# Design review: a minibinder against a Streptomyces response regulator

The target is a response regulator transcription factor from Streptomyces, possibly a single domain of it. The site is a mostly helical surface with adjoining loops, and the 94-residue minibinder meets it mainly through helices 3 and 4.

Target sequence: MIGNDECDWAEGPVRRIRHLTEREFEVFILLGRGMSNQAISRLLLVTERTVKAHVTRVLAKLQLESRLQAGLVAQSYTRTAAPN

Starting binder: NKEIKRLKRALKAIRKNLRILEKVEKSGLSEEEKVEIAKKLLFEVLSPRDKKYVLLAEKKFGPHSFESLFNIAKGYKNELEDKLEEKEEEAARQ

A model of the two together, with the target as the first chain:
């Protein structure tokens, strides 16, 4: 049981990270670094359109509403060593 | 169109804040002072809902660093840019 119900909003998305493909996970982590679609496309050697598609899939799979929320979850994930 | 004008104003505001944060990053200020400035600038432009998410993450996982807040601000700018591009493309098709 989690000890604080107010903070549970991020627990669901963190559990769903396992459902991301390898490429989607890479994009997800970069969202936590505040990277633009252009910067991500250059780093991963894909088009900006492909990056946008990955962002959309990440939001859907994590059940998040926005890029800002995904970035916050990514930062939270990086800060806590996931036991699993 | 009213949505495009609103997005442009919001984008102008966050871009100005990001230029300030670039200077703060390179300053001799303490981490605590940098965090205070970053939170103030970010919370001036975020919606109540987005502020809540930032605060809930802080409560669950500890206080944000300056770098974290700076990256959140960059993410907000990127989101606004995507929305503006979409709206401008829709308007151009009409």
């Amino acid at each position: 049981m989690i000890g604080n119900d107010e903070c549970d909003w991020a627990e669901g998305p963190v559990r769903r990270i396992r459902h991301l493909t390898e490429r989607e996970f890479e994009v997800f982590i970069l969202l936590g670094r505040g990277m633009s679609n252009q910067a991500i496309s250059r780093l991963l050697l894909v088009t900006e359109r492909t990056v946008k598609a990955h962002v959309t899939r990440v939001l859907a799979k994590l059940q998040l509403e926005s890029r800002l929320q995904a970035g916050l979850v990514a930062q939270s994930y990086t800060r806590t060593a996931a036991p699993n | 169109n009213k949505e495009i004008k609103r997005l442009k104003r919001a984008l102008k505001a966050i871009r100005k804040n990001l230029r300030i944060l670039e200077k703060v990053e390179k300053s001799g200020l303490s981490e605590e002072e940098k965090v205070e400035i970053a939170k103030k600038l970010l919370f001036e432009v975020l919606s109540p809902r987005d502020k809540k998410y930032v605060l809930l993450a802080e409560k669950k996982f500890g206080p944000h660093s300056f770098e974290s807040l700076f990256n959140i601000a960059k993410g907000y700018k990127n989101e606004l840019e995507d929305k503006l591009e979409e709206k401008e493309e829709e308007a151009a098709r009409q």

At the outset, binder helix 3 runs from target E65 toward W9 and R79, while helix 4 extends from target Q75 past R67 to K52. Both contact target L68. All structures and outcomes here are computed, not measured, with changes in binding reflecting how a predictive model rates each variant's interface.

## Round 1: I72T

With I72T, predicted binding improves over the starting design. On binder helix 4, the isoleucine rests against target L68 and L72. Threonine keeps the L68 contact, gives up L72 and forms a hydrogen bond to target Q75. A side chain with both a methyl and a hydroxyl plausibly suits this border between nonpolar and polar surface. The variant becomes the parent sequence, the best design so far and the base for further swaps.

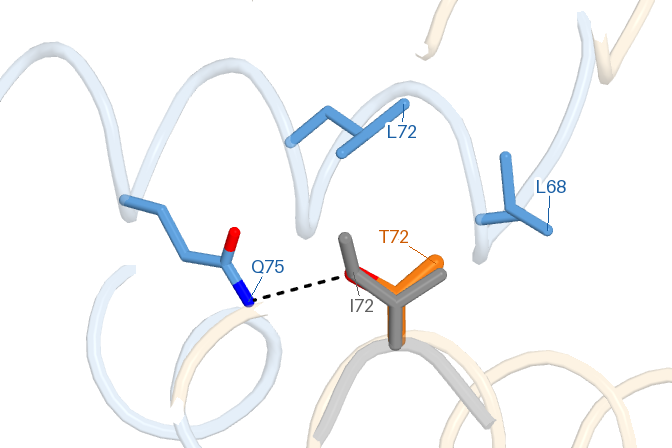
I72T beside target L68, L72 and Q75, with the old side chain in gray, the new one in orange and target residues in blue. Each close-up shows one of several predicted models, with close polar atoms joined by dashes; the text goes by what most predictions agree on, which may be fewer bonds.

## Round 2: L46H, K59D and E79D

Under L46H, K59D and E79D, the interface is expected to become far weaker. Binder loop position 46 still meets target L68, though with a more polar side chain, and position 59 has no stable partner before or after. Binder D79 keeps the glutamate's contacts, adding target S66 and a hydrogen bond to the R67 backbone. Histidine against leucine is a possible cause, but the effects cannot be separated. None of the swaps is kept.

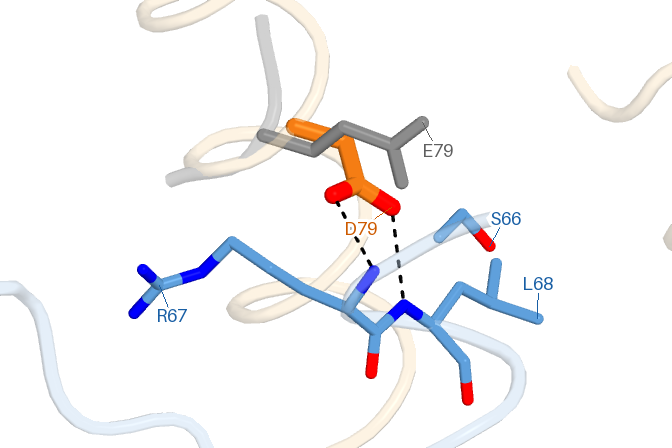
E79D with target S66, R67 and L68.

## Round 3: F61M, S68N and G75E

Taken together, F61M, S68N and G75E are a neutral change in predicted binding. Binder M61 keeps target S76 and its backbone hydrogen bond to R79, but loses A10 and T80. Binder N68 trades a side-chain hydrogen bond to target Q75 for packing, while binder E75 reaches target L31 and forms a salt bridge with R67. Gains and losses may cancel, and the parent sequence stays.

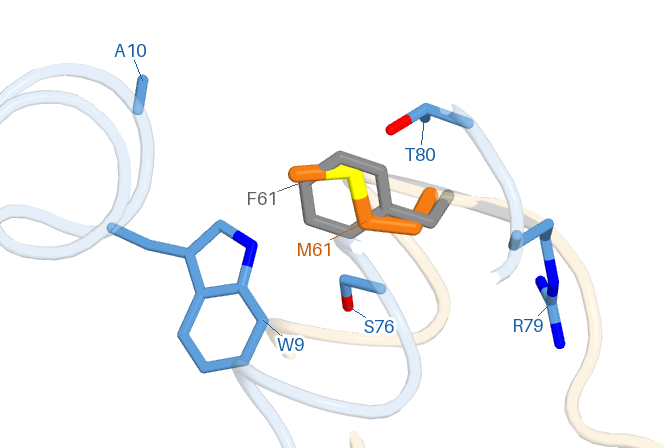
F61M among target W9, A10, S76, R79 and T80.

## Round 4: L56K, F61M and E79H

The binder carrying L56K, F61M and E79H is predicted to be tighter than the parent sequence. On helix 3, K56 loses the leucine's contact with target E6, and M61 exchanges target A10 and T80 for packing against Q75 and R79. On helix 4, H79 lies against target S66 and R67, hydrogen bonding to the backbone of E65 and R67 instead of L68.

Binder A57 and T72 also gain contact with target L72, while binder G62 loses its backbone hydrogen bond to target R79. The helices may be seated better, though no single swap can take the credit. All three carry forward.

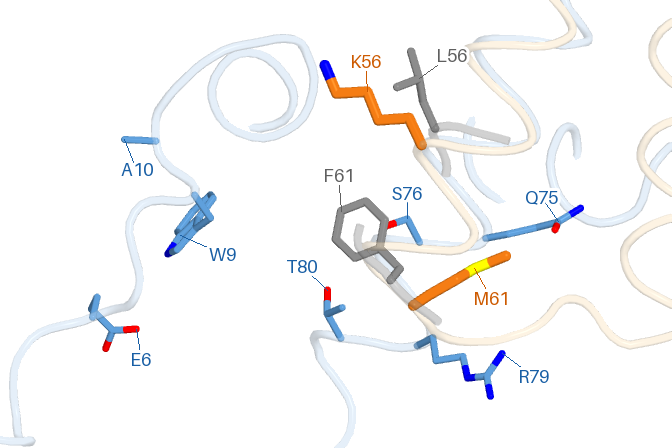
F61M and L56K with target E6, W9, A10, Q75, S76, R79 and T80.

## Round 5: G75E

The computed verdict on G75E alone is detrimental. The helix 4 glycine only grazes target G34, R67 and L68. Glutamate presses against these and L31 and forms a salt bridge with R67, but binder N78 loses target S36. The added bulk may displace the helix where it runs close to the target, a cost that round 3, with its different parent and companion swaps, does not show. Glycine stays.

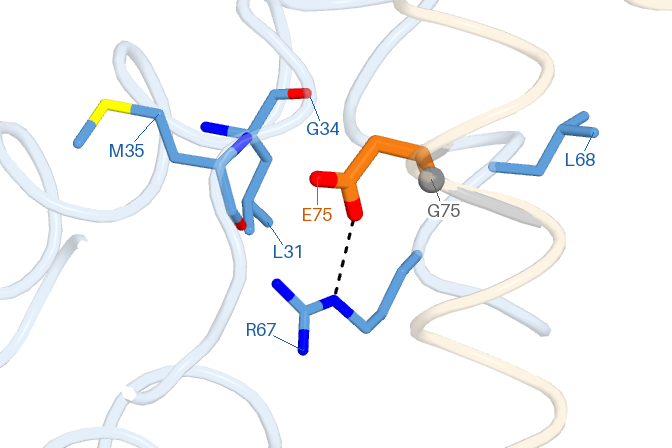
G75E near target L31, G34, M35, R67 and L68.

## Round 6: Y53L

Y53L loosens the binder's predicted grip by a large margin. The helix 3 tyrosine spans target L64 and Q69, whereas leucine reaches only Q69. Binder L46 also loses target L68 and binder T72 loses target L72, although binder K60 gains target W9. The aromatic ring appears to fill a space that leucine cannot, supporting the packing around it. The parent sequence keeps Y53.

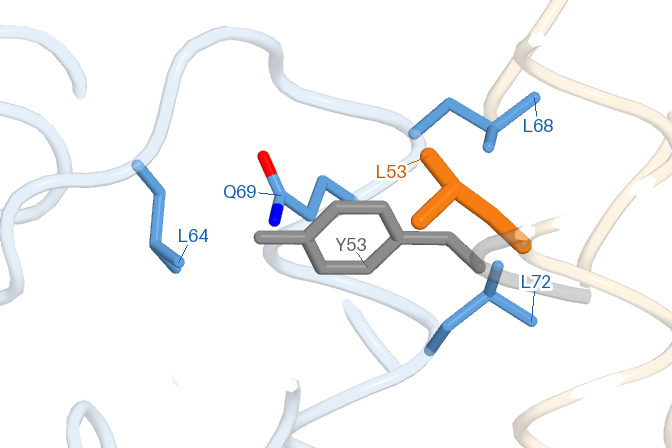
Y53L with target L64, L68, Q69 and L72.

## Round 7: S68N

With S68N, modelled binding holds steady against the parent sequence. On binder helix 4, both residues hydrogen bond to target Q75 through their backbone. Serine adds a side-chain hydrogen bond, while asparagine simply leans on the glutamine. The two arrangements seem about equivalent, and serine remains.

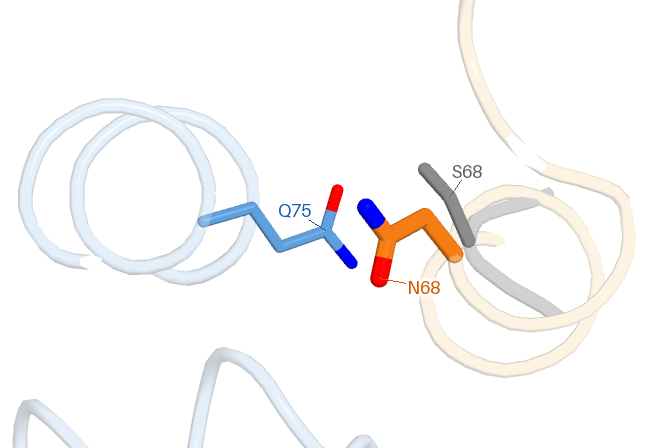
S68N next to target Q75.

## Round 8: R49K, Y53L and K87E

Under R49K, Y53L and K87E, the predicted interface becomes much weaker. Binder K49 preserves the salt bridge to target E65 without the arginine's packing, and binder position 87 has no lasting contact either way. As in round 6, binder L53 misses target L64, and binder L46 and T72 lose target L68 and L72, respectively. Binder H79 also loses its hydrogen bond to the target R67 backbone. Y53L causes a large drop alone, so it probably accounts for much of this one. All three swaps are dropped.

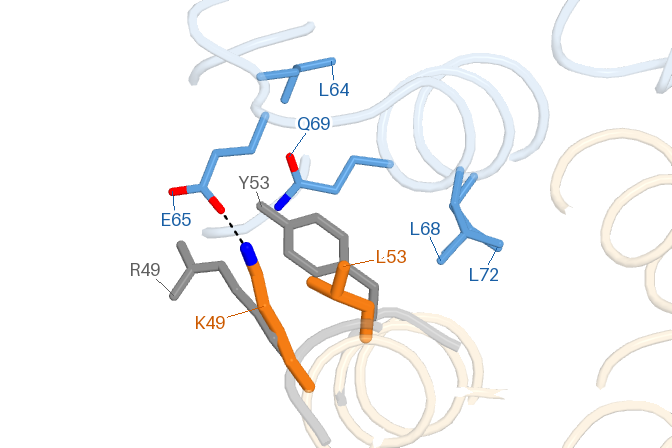
Y53L and R49K with target L64, E65, L68, Q69 and L72.

## Round 9: R49L

R49L amounts to a neutral change in the prediction. The helix 3 arginine lies along target E65 and pairs with its charge, whereas leucine only brushes E65 and Q69. Binder K60 meanwhile picks up target W9. The salt bridge may be worth little, as is common for charge pairs exposed to water, or the new contact may offset its loss. The parent sequence is unchanged.

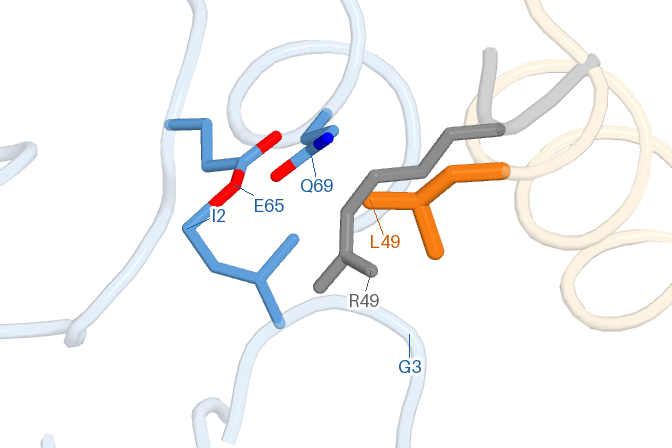
R49L near target I2, G3, E65 and Q69.

## Round 10: L46M

The L46M binder is expected to be far looser than the parent sequence. Methionine still touches target L68 from the binder loop, but binder T72 loses both target L68 and L72, and binder R49 loses its packing against target E65. Hydrophobicity alone seems insufficient here: leucine's branched shape may set how the neighboring helices sit. L46 stays.

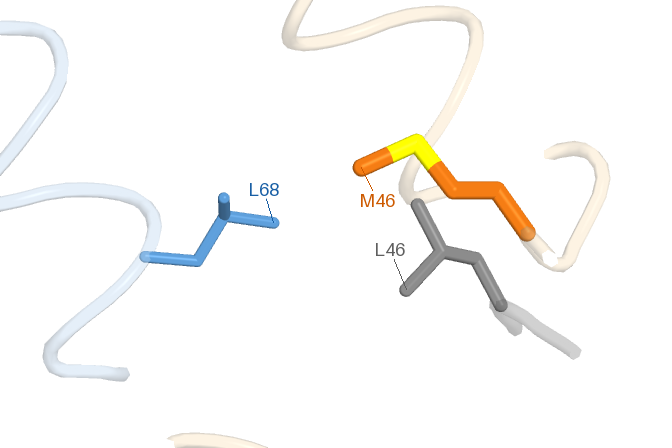
L46M beside target L68.

## Round 11: M61Y

M61Y is judged detrimental to predicted binding. At the end of binder helix 3, methionine lies against target Q75, S76 and R79. Tyrosine instead meets A10, S76 and T80, as the original phenylalanine does, and binder A57 loses target L72. The backbone hydrogen bond to target R79 survives. A flexible chain may fit this spot better than a rigid ring, and M61 is retained.

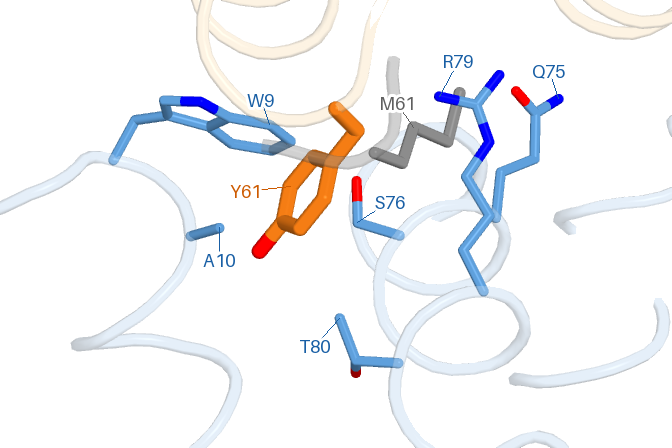
M61Y among target W9, A10, Q75, S76, R79 and T80.

## Round 12: K74A

K74A leaves the binder's modelled grip about as it was. Lysine and alanine on helix 4 both contact G34 in a target loop, which suggests that neither the lysine's length nor its charge is needed. The swap is not carried forward.

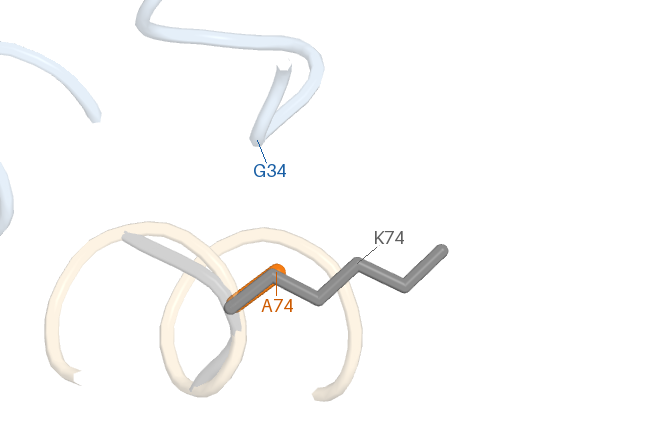
K74A next to target G34.

## Round 13: K74T

With K74T, predicted binding deteriorates relative to the parent sequence. Threonine also touches target G34, so the contacts do not explain the result. One possibility is that its beta-branched side chain suits helix 4 less well than lysine or alanine, both good helix formers. K74 remains.

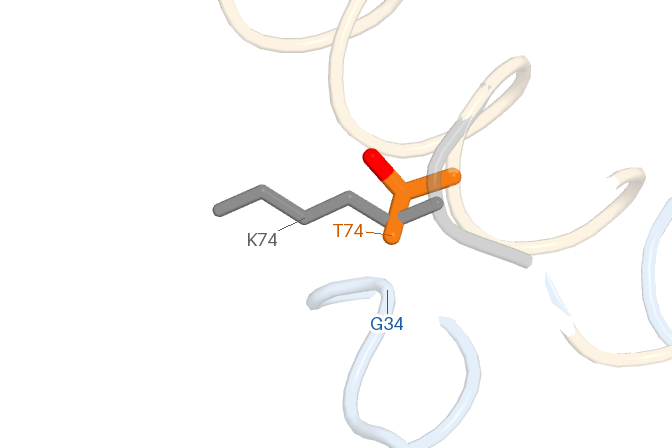
K74T next to target G34.

## Round 14: H64E

Under H64E, the interface is computed to become weaker. Either residue in this binder loop only skims target L72 and Q75. The differences appear nearby, where binder M61 loses contact with target Q75 and binder S68 loses its side-chain hydrogen bond to it. Histidine may help shape the loop so that its neighbors reach Q75. The swap is set aside.

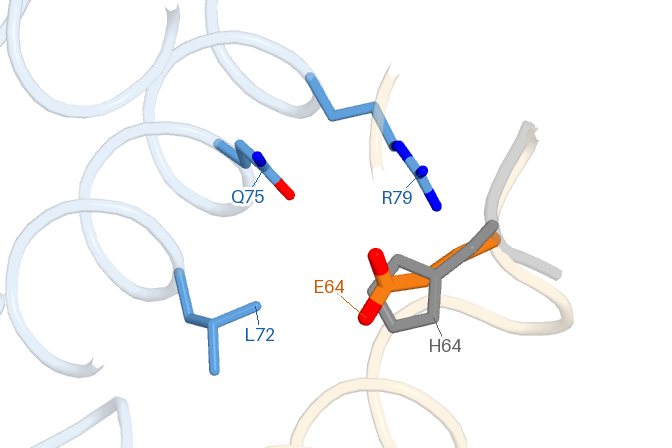
H64E near target L72, Q75 and R79.

## Round 15: E85D

For E85D, the prediction is a neutral change. Aspartate on binder helix 4 maintains the glutamate's salt bridge with target K52 despite being one methylene shorter. The lysine's flexibility probably absorbs the difference. The parent sequence keeps E85.

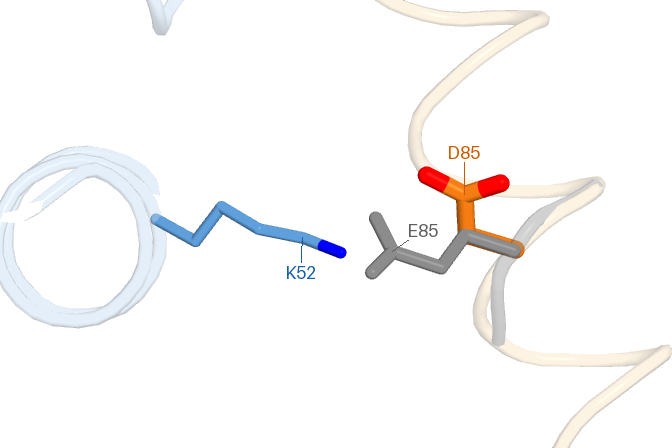
E85D with target K52.

## Round 16: K60Y

The K60Y binder is predicted to hold the target more tightly than the parent sequence does. The helix 3 lysine makes only glancing contact with target W9, V14, S76 and T80. Tyrosine settles against all of them and A10 as well. Its broad ring likely covers this partly hydrophobic patch better than a mobile, charged chain can. K60Y joins the parent sequence.

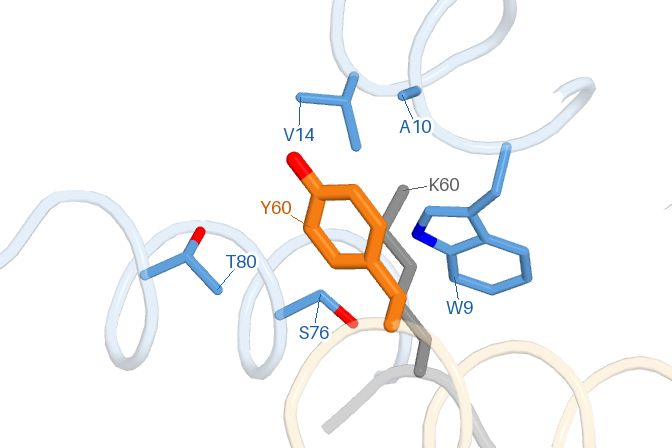
K60Y among target W9, A10, V14, S76 and T80.

## Round 17: P63E

P63E proves inconsequential for computed binding. This binder loop position hydrogen bonds to target R79 through its backbone, which either residue can supply. Glutamate forms no salt bridge with the arginine despite being so near. Proline stays.

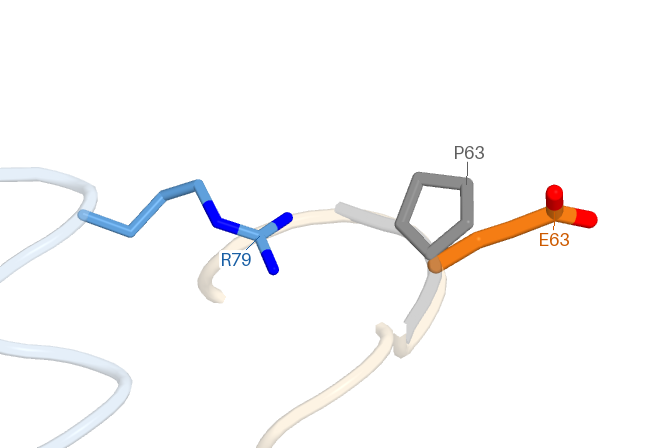
P63E beside target R79.

## Round 18: V54A, Y76V and E85L

V54A, Y76V and E85L together greatly loosen the predicted grip. Binder position 54 stays at the fringe of target L72, binder V76 meets target L68 with a much smaller side chain, and binder L85 cannot form the salt bridge with target K52. Binder Y60 also loses target V14.

New contacts from binder D50, Y53 and D82 to target S66, V73 and K52, respectively, do not compensate. Thinner cover over L68 and the missing charge are both plausible causes, but this round isolates neither. The parent sequence stands.

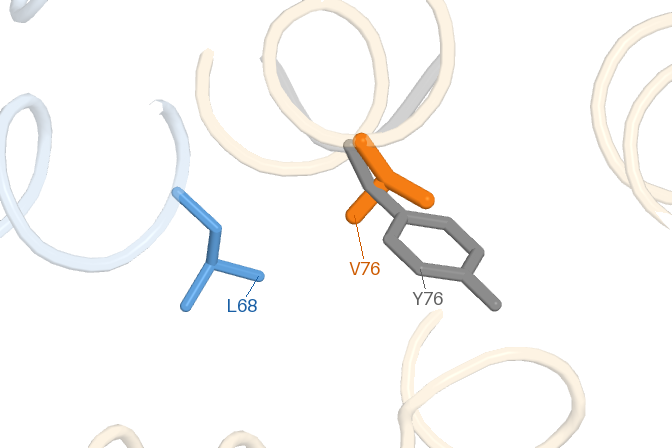
Y76V beside target L68.

## Round 19: E85A

E85A is a setback for predicted binding. Alanine loses the salt bridge with target K52, and binder H79 loses its hydrogen bond to the target R67 backbone, although binder V54 gains target L72. Given that aspartate is tolerated, negative charge appears to matter more than length at position 85. The glutamate is kept.

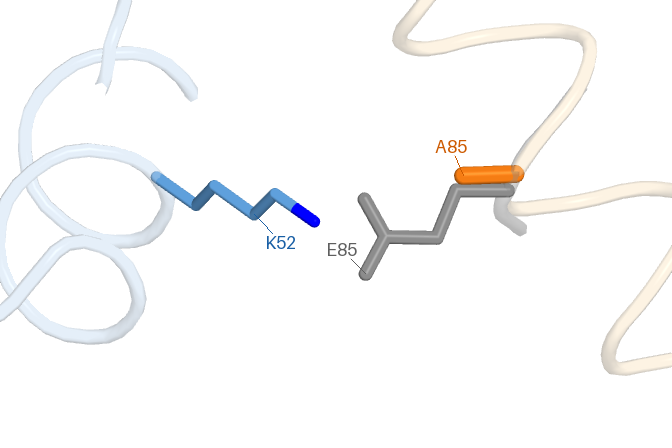
E85A with target K52.

## The final design

The best design comes from round 16 and carries L56K, K60Y, F61M, I72T and E79H. Its predicted binding is far better than that of the starting design, and its interface is modelled with confidence.

Final binder: NKEIKRLKRALKAIRKNLRILEKVEKSGLSEEEKVEIAKKLLFEVLSPRDKKYVLKAEKYMGPHSFESLFNTAKGYKNHLEDKLEEKEEEAARQ

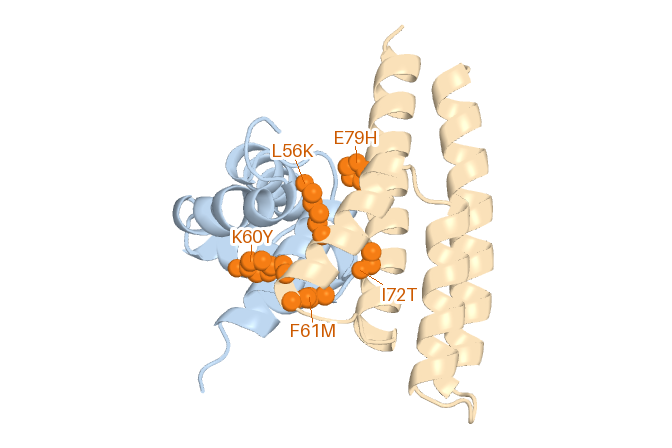
The whole final complex, with the target in pale blue, the binder in pale orange and side chains that differ from the start as orange spheres.

## What this target wants from a binder

The predictions favor closely fitted packing around target L64, L68, Q69 and L72. Leucine at binder position 46 and tyrosine at 53 matter most clearly, since even hydrophobic replacements cost a great deal. Threonine is preferred to isoleucine at binder position 72, where it also reaches target Q75. Binder Y76 is worth keeping, though it is tested only in combination.

Toward target W9 and R79, the models favor an aromatic ring at binder position 60, flexible methionine over tyrosine at 61, and histidine over glutamate at 64. Along helix 4, they favor glycine over glutamate at 75 and an acidic residue at 85, facing target K52. Binder H79 fits against target S66 and R67, although its own contribution, like that of binder K56, is unresolved.

Binder positions 49, 63 and 68 tolerate the single swaps tried, and 74 accepts alanine but is predicted to suffer with threonine. The predictions argue against reshaping binder L46, shrinking Y53, removing the charge at 85, or adding a salt bridge at the expense of the surrounding fit.